# Refining a minibinder against a NIPSNAP family protein

The target was a NIPSNAP family protein from Actinomycetes: MIVELRRYTLRPGRRDELIDLFDREFVDSQEQVGMSVLGRFRDLDRPDMFVWLRGFPDMALRGRALREFYSGPVWKEHGPAANATMLDSDDVLLLRAVVPPPAWPAATLTATIWYRDRPFDAAFTAWFTAQDSGALAVLTTEYAENNFPPLPVREGEHAFVWFTAATPRLTPPDHFEIVKTEQLRLSR

The starting design was a 66-residue minibinder: DEERERALDEFLDRLEFRARRYIERARDHGLSPSVLNRELRRLLAELIMFYLYYRNGAYENFPYQF

Predicted starting complex, target first:
Amino acid sequence: MIVELRRYTLRPGRRDELIDLFDREFVDSQEQVGMSVLGRFRDLDRPDMFVWLRGFPDMALRGRALREFYSGPVWKEHGPAANATMLDSDDVLLLRAVVPPPAWPAATLTATIWYRDRPFDAAFTAWFTAQDSGALAVLTTEYAENNFPPLPVREGEHAFVWFTAATPRLTPPDHFEIVKTEQLRLSR
Amino acid sequence: DEERERALDEFLDRLEFRARRYIERARDHGLSPSVLNRELRRLLAELIMFYLYYRNGAYENFPYQF
Repeated sequence: MIVELRRYTLRPGRRDELIDLFDREFVDSQEQVGMSVLGRFRDLDRPDMFVWLRGFPDMALRGRALREFYSGPVWKEHGPAANATMLDSDDVLLLRAVVPPPAWPAATLTATIWYRDRPFDAAFTAWFTAQDSGALAVLTTEYAENNFPPLPVREGEHAFVWFTAATPRLTPPDHFEIVKTEQLRLSR
Repeated sequence: DEERERALDEFLDRLEFRARRYIERARDHGLSPSVLNRELRRLLAELIMFYLYYRNGAYENFPYQF
């Protein structure tokens, strides 16, 4: 499973406008072409940030579904209104699921993003899987080339993303060399 | 023209915000020169494309994506 973690910055005061439009026009229409809307969230610490997850069975279906949606009638009609709300829609991590996103069991989630200067390897994944992390989902960088260039993705980075309902209590050993941690407190 | 100036300001706000975030990301992660070059060229291409729409009075038709 391929998963995009998408973090949009809206113009001040326009986040709910985008969310209302997204809920009305872009959820069902994206799912009709084979994409999955796996989660939609407000960032609790950044009032102008909307965070959402878009899923695909594989990279081939990602390319086809994106081409179909963005050349389709829903995007043609409603895309300009969505774009008018935005400052930045290009903060996108292209990921693969180690543990696929579930039906979310809580109204509030924490997403933890660990970064390295080199790929997260099997040793790291084995270490993480052995922990009692409370992880509801686990995603890591997909290294396939972006097959829909009109929508950029972040390149040259190595990320490990995991979601919890509770405050995470896990710190990797120093030898894994985590160079940055981000935490997103998210409300459904 | 007030509408025209607003359209330019809105485009430049978007471009500046993304460029600033990209610079911060590159600082934090030590992105390679080839990644930096591609990202900078993408921003420049978008600016050039917007100018063509803007000059022709077609700025409301600029094909933003998300």

The site included a mixed polar and hydrophobic stretch of the target from N83 to D91, with R11 nearby, and a target loop running through P152, E155 and E157. The binder's first helix lay across the former and reached the loop, which its second helix also touched. Its C-terminal tail sat by the target's aromatic residues Y8, Y70 and W75.

All structures and binding changes described here were computed predictions, not measurements. Each variant was made from the running best, initially the starting design, and compared with it.

## The first helix and its neighbours

The first variant was R18M+V35M, and its predicted binding was far weaker than that of the starting design. Binder R18, on the first helix, had formed a salt bridge with target D90 and rested against D88, while V35, on the second helix, had touched target E155. The variant could not be placed reliably on the target. Removing a positive charge beside two aspartates was a plausible cause, although neither mutation was tested alone.

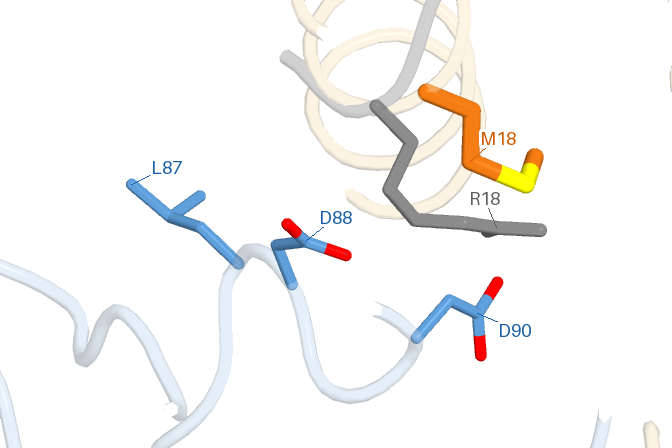
R18M is shown near target L87, D88 and D90, with the old side chain gray, the new one orange and target residues blue. Dashes in these pictures mark polar contacts in a single prediction; a bond that most other predictions lack is treated as absent in the text.

For D13L+F66A, the computed verdict was essentially unchanged binding. On the first helix, L13 traded a salt bridge with target R11 for hydrophobic contact with target L87. In the tail, A66 lost much of the phenylalanine's packing, but still touched target W75 and M86 and made backbone hydrogen bonds to Y8 and Y70. Either the large ring was dispensable or gains elsewhere offset its loss. The pair was not kept.

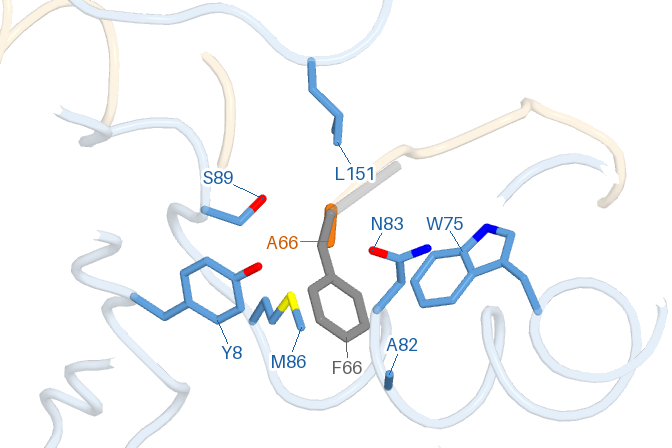
F66A is shown with target residues including Y8, W75 and M86.

E10Y+R21P yielded a binder predicted to grip the target far less firmly. Both positions lay in the first helix, where E10 had made a backbone hydrogen bond to target R11 and R21 a salt bridge with target D88. No dependable bound structure emerged. Proline lacks the amide hydrogen that a helix needs, so R21P may have distorted the helix as well as removing a charge, though the tyrosine could also have contributed.

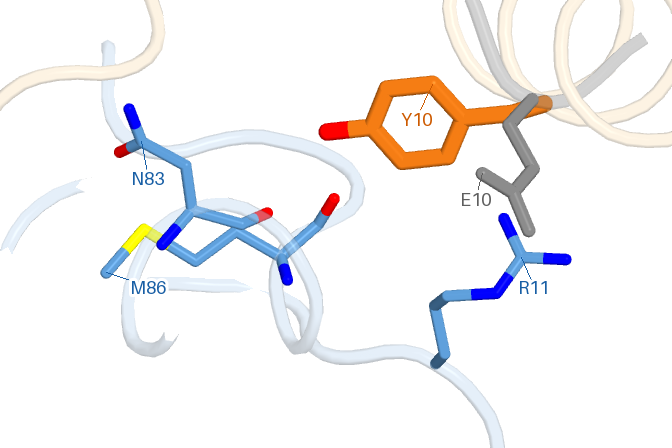
E10Y is shown with target R11, N83 and M86.

R21K was expected to leave binding about as it was. The lysine kept the salt bridge to target D88 and formed another with D91, while binder R14 lost its hydrogen bond to target N83. Either long, positive side chain appeared to suit this acidic patch. The starting design remained the running best.

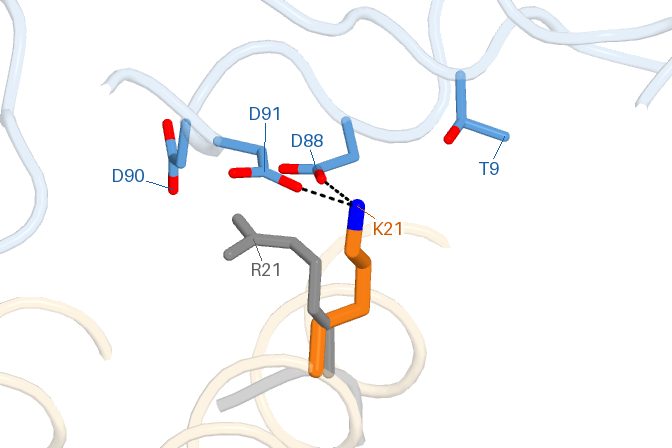
R21K is shown with target T9, D88, D90 and D91.

Next came D13E+R14M, whose modelled binding was weaker than that of the running best. Binder E13 preserved the salt bridge to target R11 and added contact with L87. M14 also touched target L87, but lacked the arginine's contact with M86 and its hydrogen bond to the N83 backbone. Since methionine's side chain cannot donate such a bond, position 14 seemed the likelier source of the loss.

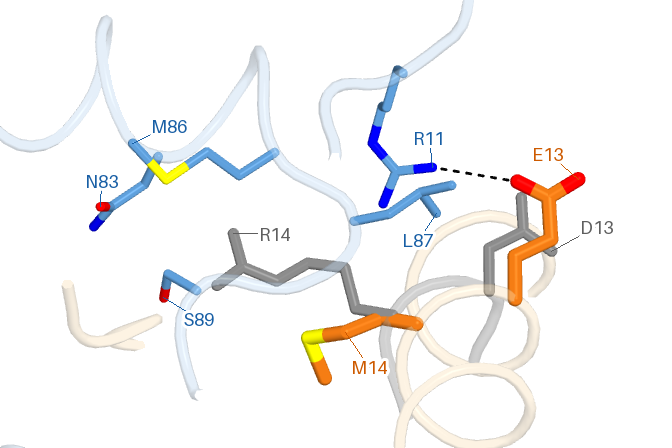
D13E+R14M is shown with target residues including R11, N83, M86 and L87.

The predicted verdict on F17L+R42P was sharply reduced binding. Binder F17 had lain against target T9, L87 and D88, and binder R42 against target P152. The new complex was too uncertain for its contacts to be read. A smaller side chain at 17 could have covered its patch less well, and a proline could have disrupted the second helix, but the two effects could not be separated.

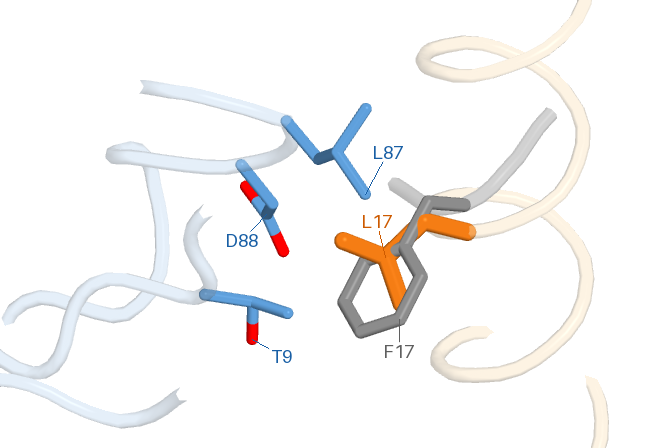
F17L is shown with target T9, L87 and D88.

## The target's E155 loop and the binder's tail

R25K gave a binder modelled as holding the target less firmly. Late in the first helix, the lysine retained the salt bridge to target E157 and stayed close to the like-charged R154, but no longer packed against either. Binder H29 also lost its hydrogen bond to target E157, and binder V35 its contact with target E155. Charge alone seemed insufficient here; arginine's broad, flat end may have helped seat the loop.

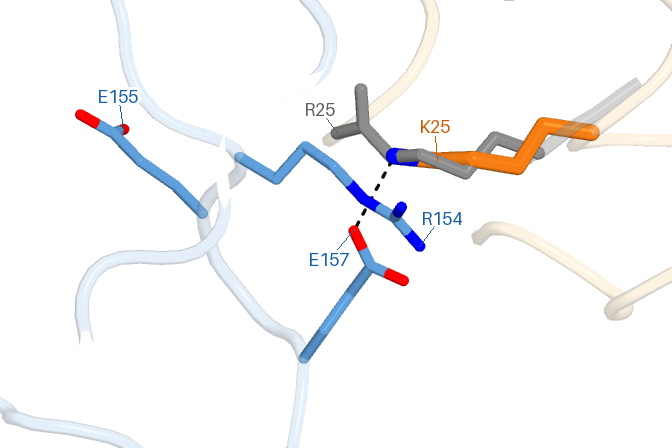
R25K is shown with target R154, E155 and E157.

F17N+F66Y was expected to weaken binding greatly. Asparagine put a small polar group where the binder's ring had covered target L87, while tyrosine added a hydroxyl to the ring beside target Y8 and W75. No reliable binding arrangement was found. Both variants that replaced F17 had thus fared badly, which suggested that its ring mattered, although each carried a second mutation.

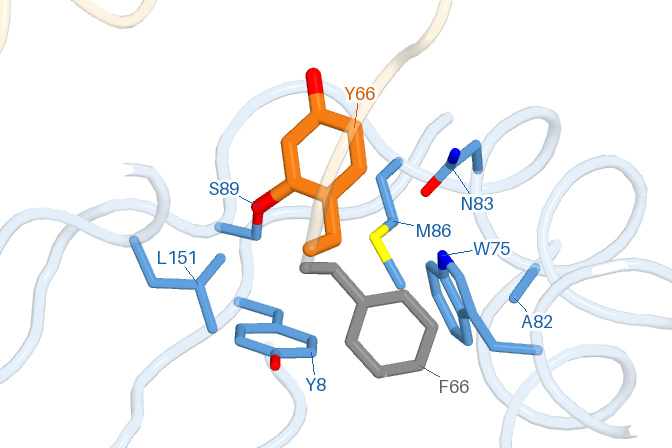
F66Y is shown with target residues including Y8, W75, A82 and M86.

When L31R+V35N was assessed, its predicted binding was on par with that of the running best. Binder L31, between the helices, had only grazed the target, whereas R31 formed a salt bridge with target E157 and a hydrogen bond to the E155 backbone. N35, however, gave up most of the valine's contact with target E155. Gain and loss may have cancelled, and neither mutation was retained.

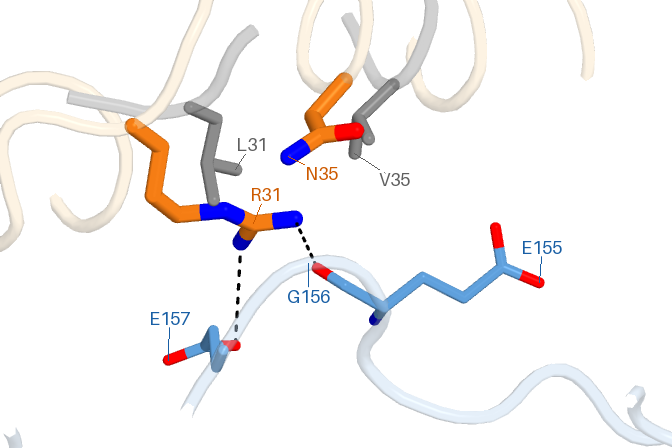
L31R+V35N is shown with target E155, G156 and E157.

On L44G+Q65L, the computed verdict was improved binding. Position 44, in the second helix, had no consistent target contact before or after. In the tail, Q65 had made a backbone hydrogen bond to target S89, while L65 nestled among target Y70, W75, F148, P150 and L151. Binder Y22 also gained a hydrogen bond to target D90. Matching leucine to a hydrophobic pocket was the likeliest explanation, though an indirect effect of glycine remained possible. This variant became the running best.

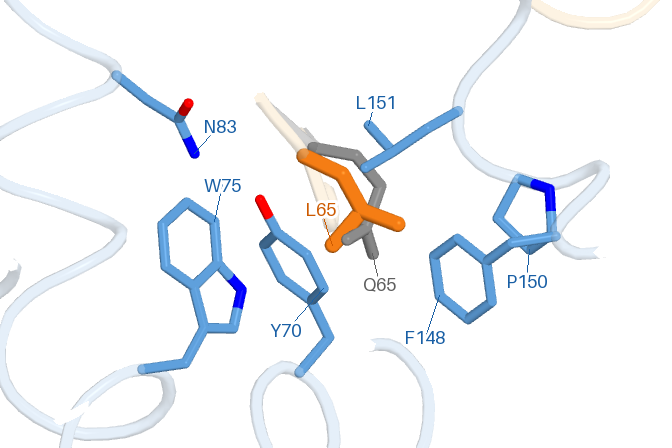
Q65L is shown with target residues including Y70, W75, F148, P150 and L151.

Y64I produced a binder predicted to grip about as firmly as the new running best. Like tyrosine, isoleucine in this tail position touched target N83 and made a backbone hydrogen bond to it, so the ring appeared unnecessary. Binder R14 and D28 lost polar links to target N83 and K180, respectively, at no evident cost. Y64 was retained.

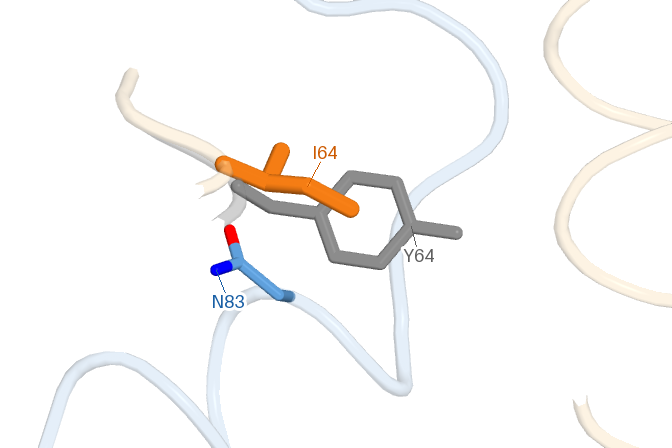
Y64I is shown with target N83.

R42M was expected to weaken binding. On the second helix, both arginine and methionine lay against target P152, so the contacts did not explain the difference. Arginine's charge or hydrogen-bonding ability may have been useful beside this loop.

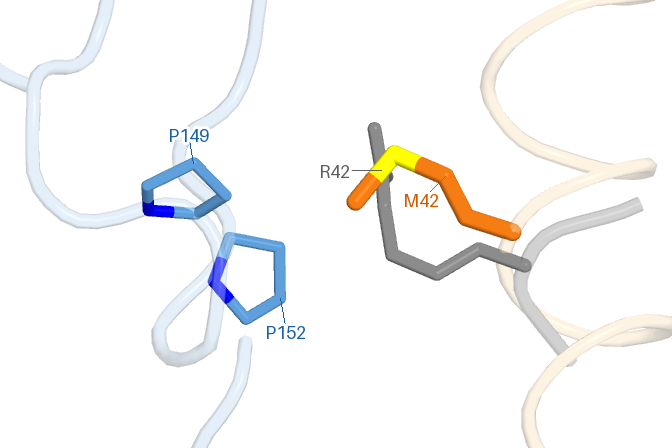
R42M is shown with target P149 and P152.

The Y64L+L65D variant had much weaker predicted binding than the running best. Binder L64 preserved the contacts with target N83, although binder R14 lost its hydrogen bond there. D65 made a backbone hydrogen bond to target S89 but kept only L151 among its packing partners. Because position 64 had tolerated isoleucine, the probable cause was the charged aspartate, which is costly to strip of water in a hydrophobic pocket.

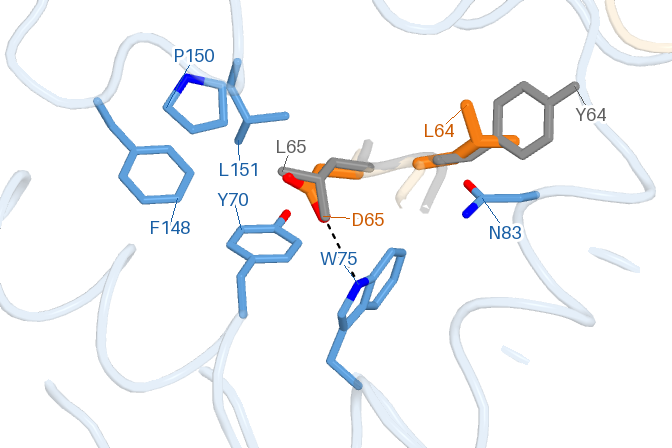
Y64L+L65D is shown with target residues including W75, N83, P150 and L151.

## Around target R11 and N83

The modelled verdict on E10D+R41A was improved binding. The shorter D10 kept the packing and backbone hydrogen bond with target R11, and position 41, in the second helix, made no lasting target contact in either form. Binder D28 lost its salt bridge to target K180. These contacts left the gain unexplained, and neither mutation could be credited alone. Both were carried forward in the new running best.

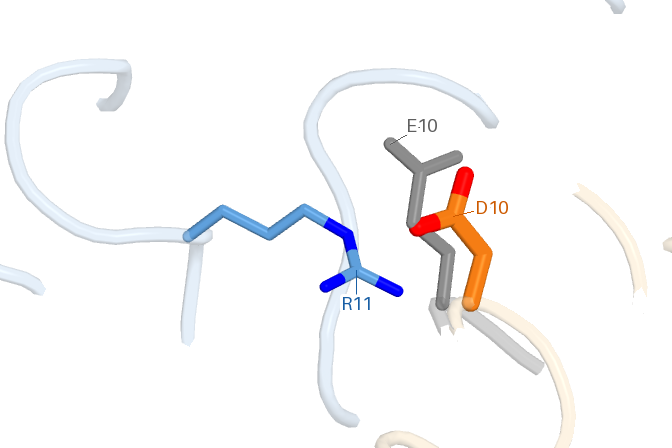
E10D is shown with target R11.

R14W+L65Y yielded a binder predicted to hold the target far more loosely. Binder R14 had hydrogen-bonded to the backbone of target N83 and touched M86 and L87, while binder L65 had occupied the pocket by target W75 and P150. The variant's position on the target was uncertain. Either bulky ring might have crowded its site, and tryptophan may also have failed to replace the arginine's hydrogen bond.

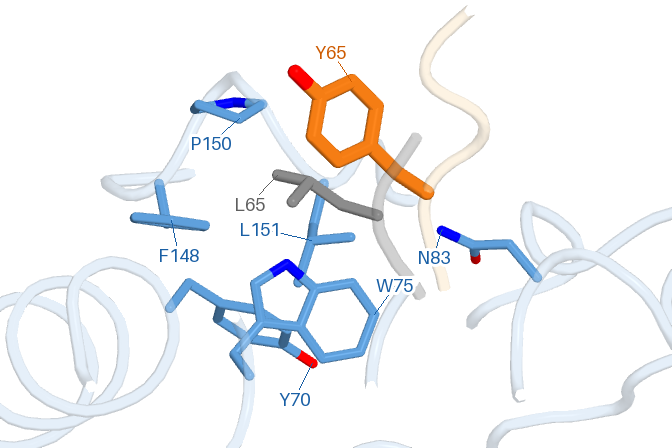
L65Y is shown with target residues including Y70, W75, F148 and P150.

F66S was expected to improve binding. The terminal serine gave up packing against target Y8, F26, W75 and A82, but kept the M86 contact and the backbone hydrogen bond to Y70. It added a hydrogen bond to target N83, and binder D10 gained a salt bridge with target R11. As the earlier alanine had hinted, the ring seemed dispensable, and a small polar group apparently served better. The mutation was kept.

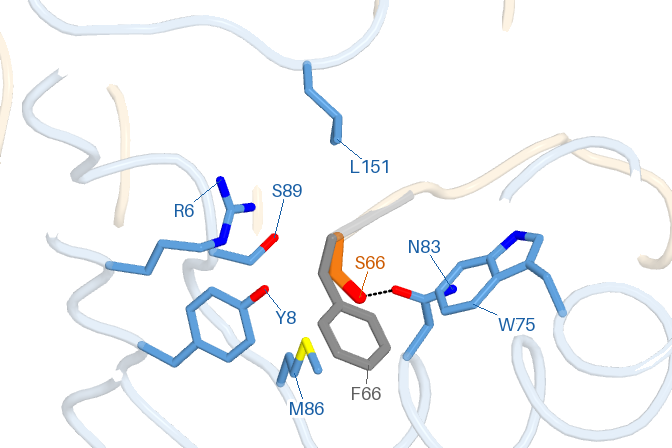
F66S is shown with target residues including Y8, W75, N83 and M86.

## The interface as a whole

The best design carried E10D+R41A+L44G+Q65L+F66S and was predicted to bind far better than the start, with a confidently modelled interface.

Its sequence was: DEERERALDDFLDRLEFRARRYIERARDHGLSPSVLNRELARLGAELIMFYLYYRNGAYENFPYLS

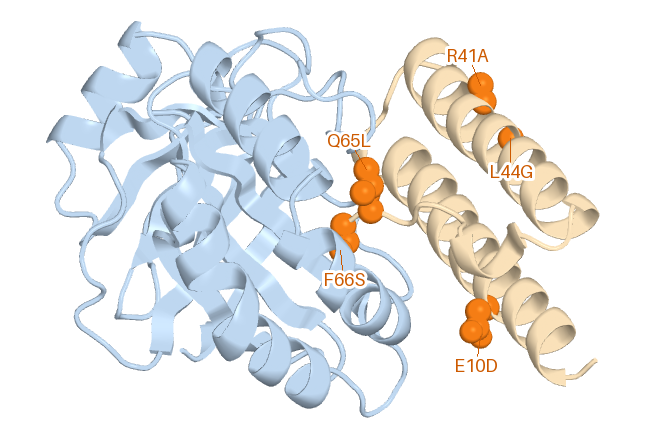
The whole final complex is shown with the target pale blue, the binder pale orange and the side chains that differ from the start as orange spheres.

The predictions favored a first helix that matched the target's charges, with acidic residues at 10 and 13 beside target R11 and positive residues at 18 and 21 facing target D88, D90 and D91. Binder R14 supplied hydrogen bonds to the target backbone, and F17 covered target L87. Lysine sufficed at 21, but along the target's P152 to E157 loop arginine was preferred to lysine at 25 and to methionine at 42. Binder H29 and R38 also contacted that loop but were never varied.

In the tail, the predictions favored leucine at 65 against target W75 and P150 and a small hydrogen-bonding residue at 66, while 64 accepted tyrosine or isoleucine. On the less certain evidence of paired mutations, they argued against proline in either helix, removing R14, F17 or R18, and placing an acidic or bulky aromatic side chain at 65.